Designing a nanobody against a bacterial YCII-related domain-containing protein

The target was a bacterial YCII-related domain-containing protein: MRFMIQVRATATSERGDPPGPEYAELFEQMGAFHEEMARAGVLLDGAGLRPSRDGWRQRYHADGRMERIDGPFAEAKELIAGYTLIQVRSVEEAQAWASRFPKPFVGIDCEIEVRRLYEEADFGPGGDMEIQRA

The starting nanobody, numbered sequentially like the target, was: EVQLVESGGGLVQAGGSLRLSCVASGITLSRFSLAWYRQPPGNERDWVATIFMWQPYYADSVKGRFTVSRDNAKNTLYLQMNSLEPEDTATYYCWDYGRKIWGQGTLVTVSS

Predicted complex (target, then binder):
Amino acid sequence: MRFMIQVRATATSERGDPPGPEYAELFEQMGAFHEEMARAGVLLDGAGLRPSRDGWRQRYHADGRMERIDGPFAEAKELIAGYTLIQVRSVEEAQAWASRFPKPFVGIDCEIEVRRLYEEADFGPGGDMEIQRA
Amino acid sequence: EVQLVESGGGLVQAGGSLRLSCVASGITLSRFSLAWYRQPPGNERDWVATIFMWQPYYADSVKGRFTVSRDNAKNTLYLQMNSLEPEDTATYYCWDYGRKIWGQGTLVTVSS
Repeated sequence: MRFMIQVRATATSERGDPPGPEYAELFEQMGAFHEEMARAGVLLDGAGLRPSRDGWRQRYHADGRMERIDGPFAEAKELIAGYTLIQVRSVEEAQAWASRFPKPFVGIDCEIEVRRLYEEADFGPGGDMEIQRA
Repeated sequence: EVQLVESGGGLVQAGGSLRLSCVASGITLSRFSLAWYRQPPGNERDWVATIFMWQPYYADSVKGRFTVSRDNAKNTLYLQMNSLEPEDTATYYCWDYGRKIWGQGTLVTVSS
């Protein structure tokens, strides 16, 4: 099973401010945690994302119109600042790892969201997403 | 034995460039939390640059002149230093935040 741990964006990450010295402990904790996941063979990938001012949305309308909407985007809680992708044997294992994820910002309220990926088996016989008609 | 080893230091004239390297032996460098620090003669170590989750961060004194990067295939952290100034003279250290280990240092001397 694979899970994506998503770090919710904040006003801090959207400004893109350089971290001050108060972030040294966070860098240590996050580095050590990800190294532990890597040593356990569960870490697949991870990255930080640039602020939304460096990104865009491609919007698709039901009538077939498409448009590009350049950032920045106002609702930081609808954005992510980073992700960690893990491969584990069970939901319980994913929950155990996620419960130890270090607080990803200093001095502000913040959040991670953990989502399970679809796997090929989900679309096969007996899967939740099995194709019902040819 | 786990070690970080810096190299690429030397004597350079003001306005010149150097590229420093930091290589780990006995272990893979952190992919997530690495830094360069420098210690000017007779002073404390000052933060220079950090890579955290693939994003680079710089001290104001080096922004636009220095670039930090990591080569995963070579297990090497780099610091490209351009437009060097005499105040950049220091021993440069790499730091692995996750493992809490320092390198041995490489001396950079910038002459006026």

All structures and binding effects described here were predicted by computer, and none was measured.

The first variant, Thr50Val in the nanobody's CDR2, reduced predicted binding. Thr50 had rested against Phe27 in a target helix, but with valine the complex could not be modelled reliably. The two side chains are similar in shape, so the contacts offered no clear explanation. The starting design remained the current lead.

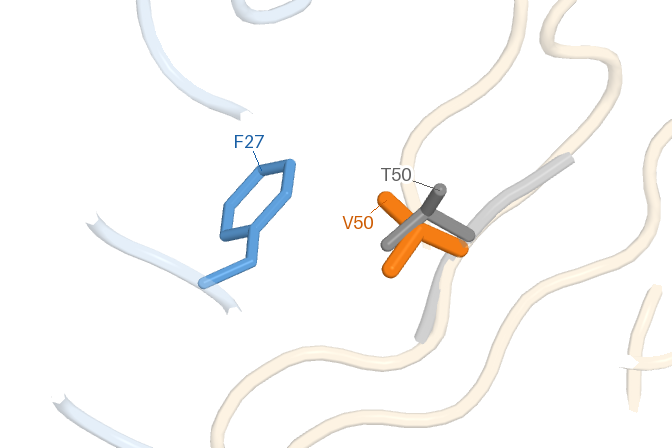
Thr50Val beside target Phe27, with the old side chain in gray, the new one in orange and the target in blue. Here and below, any dashes link polar atoms that lie close in one sampled model; the description keeps to bonds found in a majority of the models.

Phe32Ile/Phe52Ile/Gly98Asp reduced predicted binding and was dropped. In CDR1, Phe32 had contacted target His34 and Leu43, while Phe52 in CDR2 had covered target Leu26, Phe27 and Met30. Gly98 in CDR3 had grazed target Glu28, Gly31 and Ala32. No dependable arrangement emerged for the variant. Lost aromatic surface or a new acid near target Glu28 could have been responsible, but the effects were not separable.

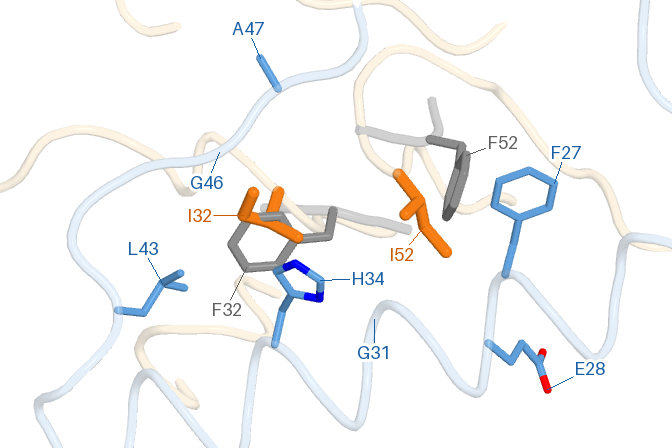
Phe32Ile/Phe52Ile among target residues including Phe27, His34 and Leu43.

With Arg31Asp in CDR1, predicted binding was reduced. The arginine had only brushed target Glu35, and the variant's placement was uncertain. Because this face of the target carries Glu35 and Asp45, trading a positive charge for a negative one plausibly introduced repulsion. The current lead kept Arg31.

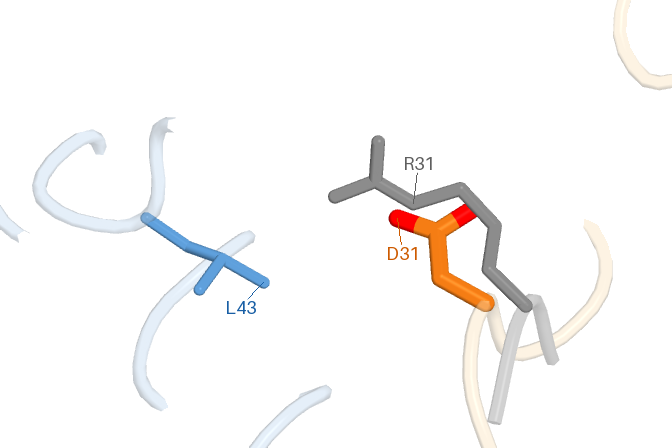
Arg31Asp shown with target Leu43.

Thr50Leu left predicted binding about unchanged and was not carried forward. Leucine lay against target Phe27 as threonine had, and nanobody Ser33 gained packing against the same residue. Position 50 evidently could do without a hydroxyl, so losing that group was not enough to explain the valine result.

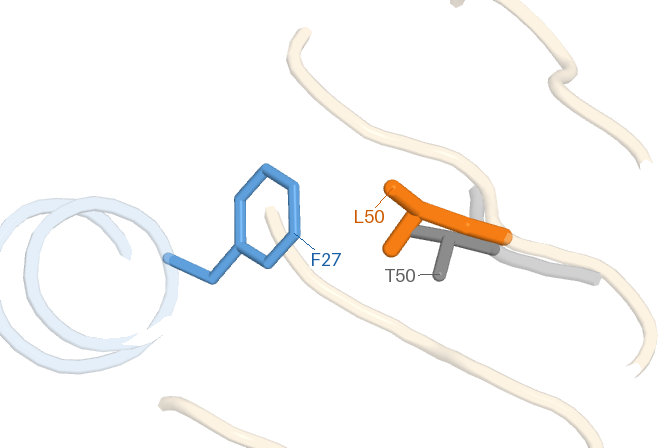
Thr50Leu next to target Phe27.

Arg99Glu, in CDR3, reduced predicted binding and was set aside. Arg99 had formed a salt bridge with target Glu35. The variant gave no trustworthy complex, but the likely reason was simple: an attraction between opposite charges had become a meeting of two carboxylates.

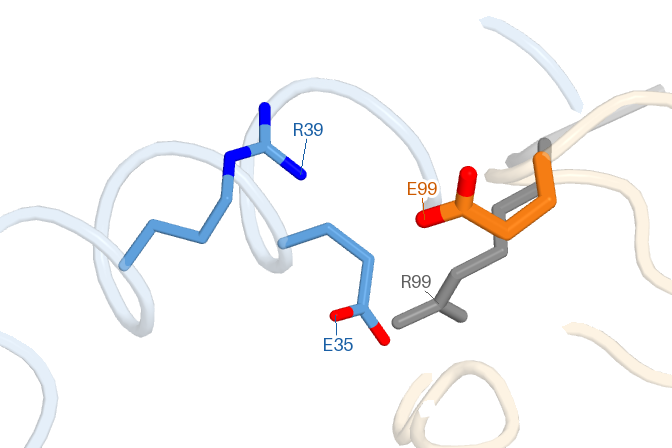
Arg99Glu laid onto the earlier design's pose, with target Glu35 and Arg39.

Met53Phe, in CDR2, improved predicted binding and became the current lead. Both side chains sat against target His34, Gly46 and Ala47, where a helix meets a strand. The methionine's backbone hydrogen bond to target Gly48 was not seen in this model, although Phe53 made it in later ones. Since the packing partners were the same, the broad, rigid ring probably filled the space better than the flexible methionine.

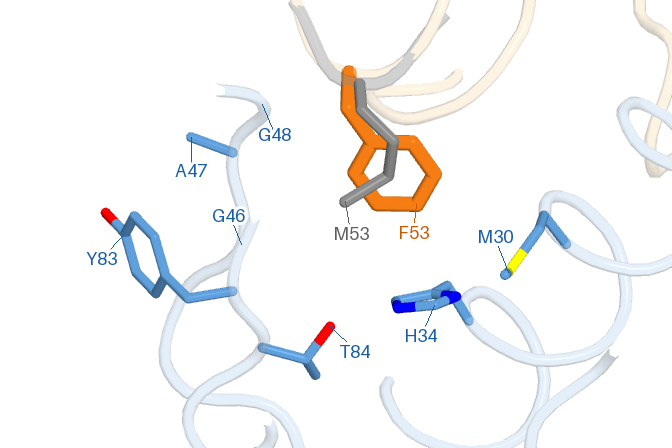
Met53Phe among target Met30, His34, Gly46, Ala47, Gly48, Tyr83 and Thr84.

For Arg31Asp/Ser33Thr/Tyr58Phe, predicted binding was reduced, and the current lead stood. Position 31 gave up its faint contacts with target Glu35, Ala38 and Leu43. In CDR1, Thr33 leaned on target Phe27 in place of serine's hydrogen bond to that residue's backbone. In CDR2, Phe58 just reached target Pro18, where tyrosine had made no lasting contact. Nanobody Phe32 also exchanged contact with target Glu35 for Gly46. Arg31Asp was a reasonable suspect, having been unfavorable alone.

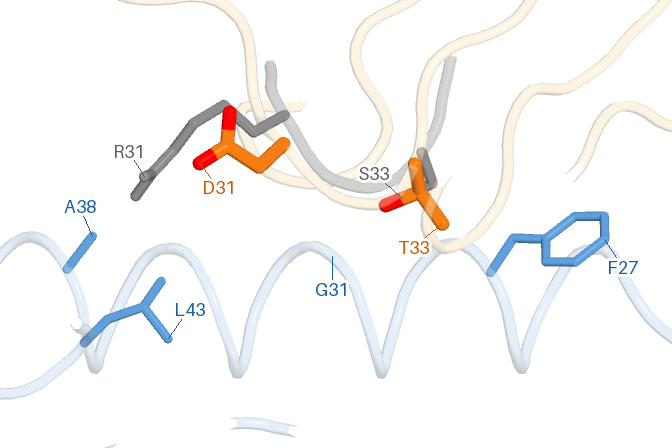
Arg31Asp/Ser33Thr with target Phe27, Gly31, Ala38 and Leu43.

Ser30Asn/Arg99Lys improved predicted binding, and both replacements entered the current lead. Ser30 in CDR1 had by then only skimmed target Glu35, whereas the longer asparagine hydrogen-bonded to both Glu35 and the backbone of target Gly31. Lysine preserved arginine's packing and salt bridge with Glu35. Nearby, nanobody Arg31 gained a hydrogen bond to the target's Leu44 backbone and a salt bridge with its Asp45, while nanobody Phe32 traded target Glu35 for Gly46. The added polar contacts may explain the gain, though neither replacement was tested alone.

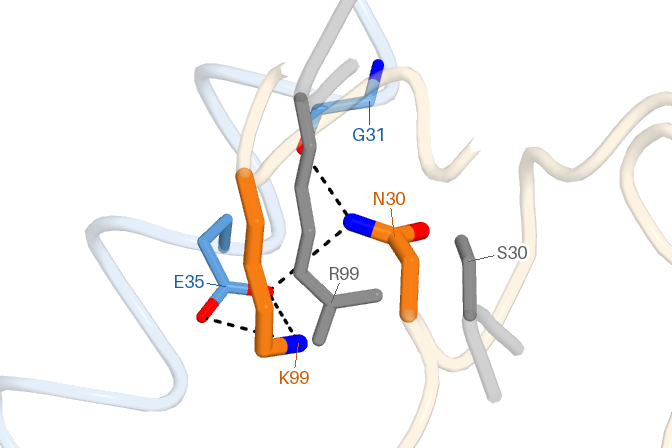
Ser30Asn/Arg99Lys with target Gly31 and Glu35.

Thr50Ser/Tyr97Ile/Gly98Tyr greatly reduced predicted binding and was discarded. Nanobody Thr50 and CDR3's Tyr97 had both touched target Phe27, with Tyr97 also covering target Glu28. Gly98 had lain lightly against target Gly31, Ala32 and Glu35. The variant could not be placed with confidence. It may have weakened the packing around Phe27 while forcing a large ring against the helix.

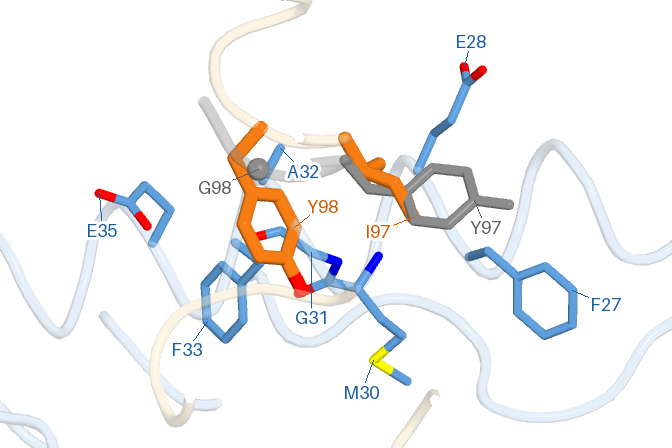
Tyr97Ile/Gly98Tyr laid onto the earlier design's pose, with target residues including Phe27, Glu28, Gly31, Ala32 and Glu35.

With Ser33Gly/Gly98Pro/Lys99Arg, predicted binding was sharply reduced, and none of the three was kept. No reliable complex was obtained. Glycine removed the hydroxyl available for bonding to the target's Phe27 backbone, and proline may have distorted CDR3 just beside its salt bridge to target Glu35. Arginine had made that bridge in earlier designs, but the individual contributions remained unknown.

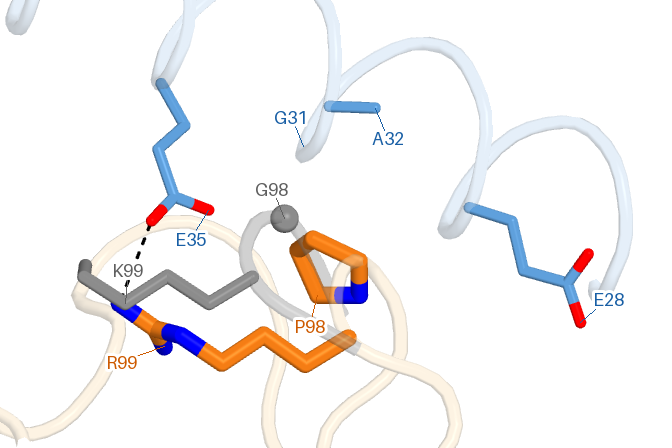
Gly98Pro/Lys99Arg with target Glu28, Gly31, Ala32 and Glu35.

Phe53Met/Lys99Arg, which restored two starting residues, greatly reduced predicted binding. Met53 held the backbone hydrogen bond to target Gly48 but lost the ring's packing against target His34 and Ala47, while Arg99 still paired with target Glu35. Elsewhere, nanobody Asn30 and Arg31 lost their hydrogen bonds to target Glu35 and Leu44, and nanobody Tyr57 came away from target Phe27. A salt bridge gained between nanobody Lys100 and target Glu28 did not compensate. This agreed with the earlier preference for Phe53, though Lys99 may also have mattered. The current lead retained both.

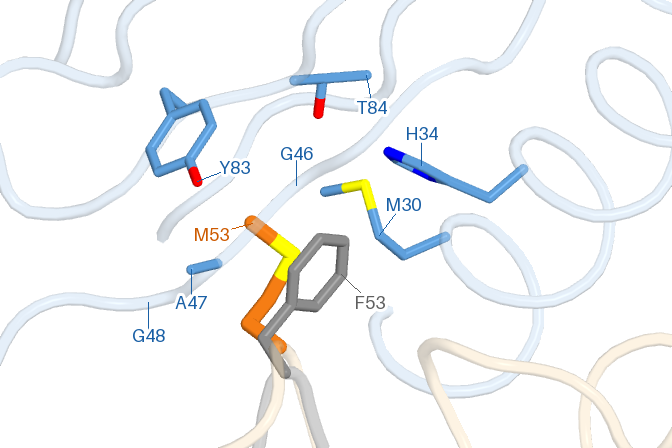
Phe53Met among target residues including Met30, His34, Ala47 and Gly48.

Phe32Ile on its own improved predicted binding and was carried forward. Isoleucine kept the contacts with target His34 and Gly46 and let go of Leu43. Nanobody Phe53 now also reached target Met30, while nanobody Arg31 lost its salt bridge with target Asp45. The smaller side chain may have let the neighboring ring settle more snugly. The same replacement had been part of an unfavorable triple on the starting design, which shows how little a combined result can say about one member.

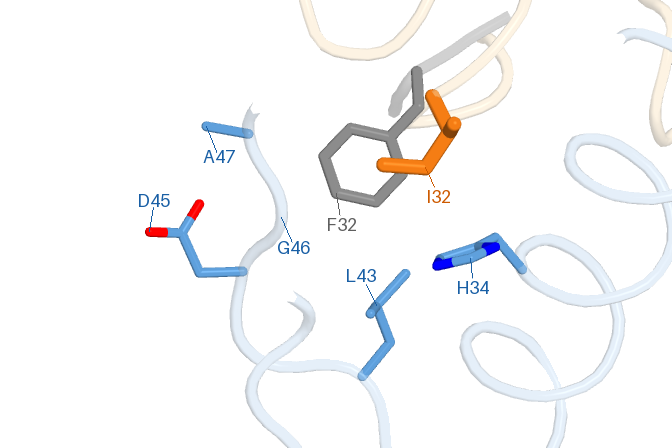
Phe32Ile with target His34, Leu43, Asp45, Gly46 and Ala47.

Arg31Phe/Phe53Leu reduced predicted binding, leaving the current lead in place. Phe31 spread over target Leu43, Asp45 and Gly46, where arginine had touched Leu43 and bonded to the Leu44 backbone. Leu53 contacted target Ala47 and Gly48 and kept the backbone hydrogen bond, but no longer reached Met30, His34 or Gly46. Nanobody Ile32 also lost target Gly46. Poorer filling at position 53 seemed the likelier cause, although it was not isolated.

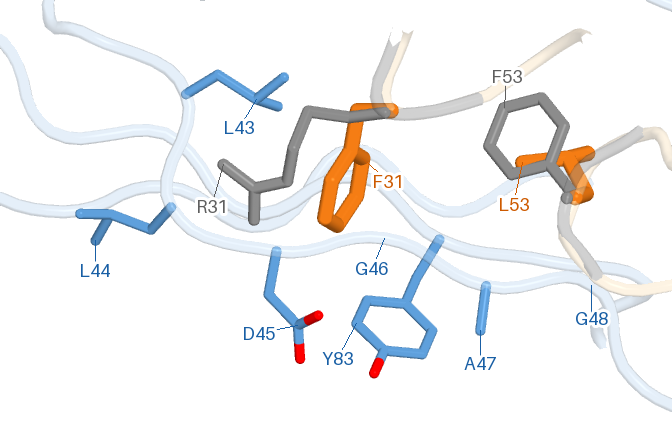
Arg31Phe/Phe53Leu with target Leu43 through Gly48 and Tyr83.

After Ser33Val/Thr50Tyr, predicted binding was greatly reduced, and the pair was dropped. Both original residues had engaged target Phe27, Ser33 through a hydrogen bond to its backbone and Thr50 through packing. Enlarging both may have crowded that spot, but the modelled complex was too uncertain to show it.

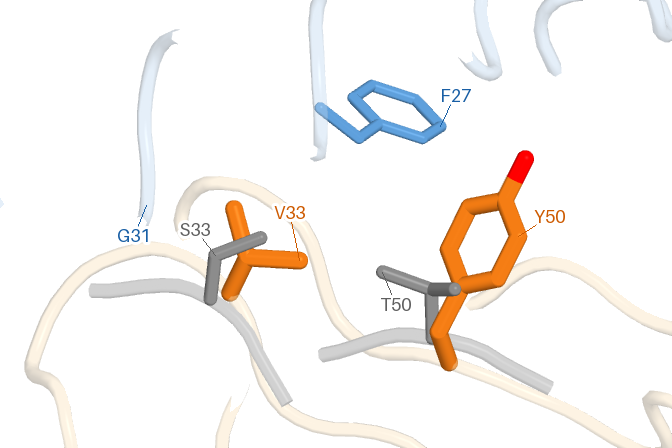
Ser33Val/Thr50Tyr with target Phe27 and Gly31.

Gln55Met, in CDR2, left predicted binding essentially unchanged and was not adopted. Glutamine had no persistent target contact in the current lead, and methionine settled against target Gly48. That extra contact apparently counted for little by itself.

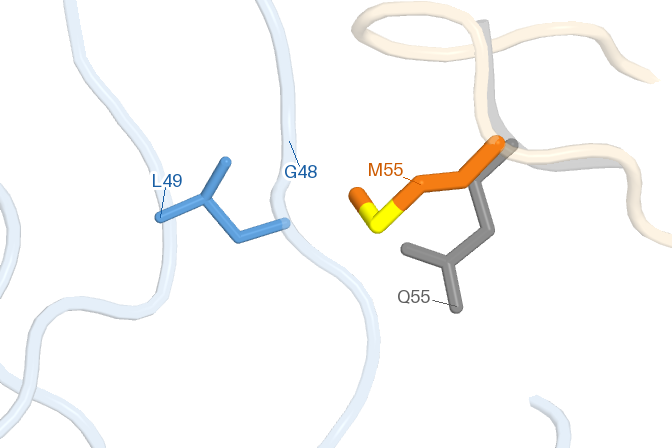
Gln55Met beside target Gly48 and Leu49.

Arg31Met/Ser33Ala/Gln55Met improved predicted binding and became the current lead. Met31 gave up arginine's hydrogen bond to the target's Leu44 backbone and lay along its Leu43, Leu44 and Asp45. Ala33 lost serine's hydrogen bond and only lightly touched target Phe27 and Gly31, while Met55 again met target Gly48. Because Gln55Met alone had been neutral, the gain probably involved one or both CDR1 replacements. A flexible nonpolar chain may suit the surface around target Leu43, and hydrogen bonds can be worth little when their groups must shed water to form them.

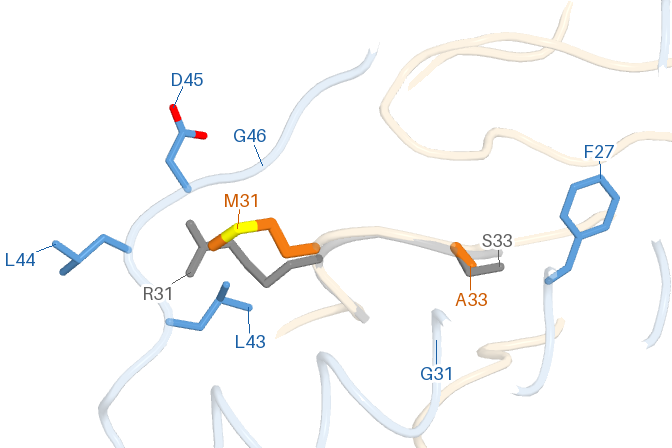
Arg31Met/Ser33Ala with target Phe27, Gly31 and Leu43 through Gly46.

That variant was the best overall, with predicted binding greatly improved over the start and a confidently modelled interface. It carried Ser30Asn/Arg31Met/Phe32Ile/Ser33Ala/Met53Phe/Gln55Met/Arg99Lys, and its sequence was: EVQLVESGGGLVQAGGSLRLSCVASGITLNMIALAWYRQPPGNERDWVATIFFWMPYYADSVKGRFTVSRDNAKNTLYLQMNSLEPEDTATYYCWDYGKKIWGQGTLVTVSS

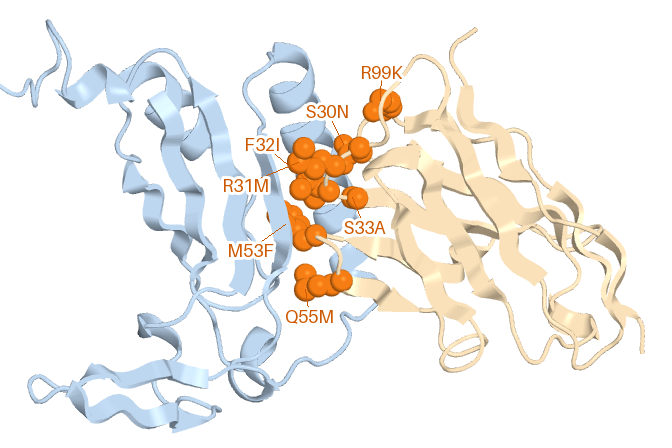
The whole final complex, with the target in pale blue, the nanobody in pale orange and the side chains that differ from the start as orange spheres.

Taken together, the predictions favored a binder that covered two neighboring patches with mostly nonpolar side chains. Between the target's Met30 and His34 and its Gly46 to Gly48 strand, they preferred an aromatic Phe53 beside a smaller, aliphatic Ile32, each supported by a single replacement. Nanobody Met31, Trp54 and Met55 extended that coverage along target Leu43 to Gly48. Around target Phe27, the contacts came from nanobody Thr50 and the rings of Phe52, Tyr57 and Tyr97, with a small serine or alanine at position 33. The polar anchor was target Glu35, best met by a hydrogen-bonding Asn30 and a positive charge at position 99.

The predictions disfavored acidic residues at nanobody positions 31 and 99, and valine at 50, although leucine there was tolerated. On the weaker evidence of combined replacements, they also argued against removing the rings at 52, 53 or 97, putting branched side chains at 33, or replacing Gly98 next to the target helix.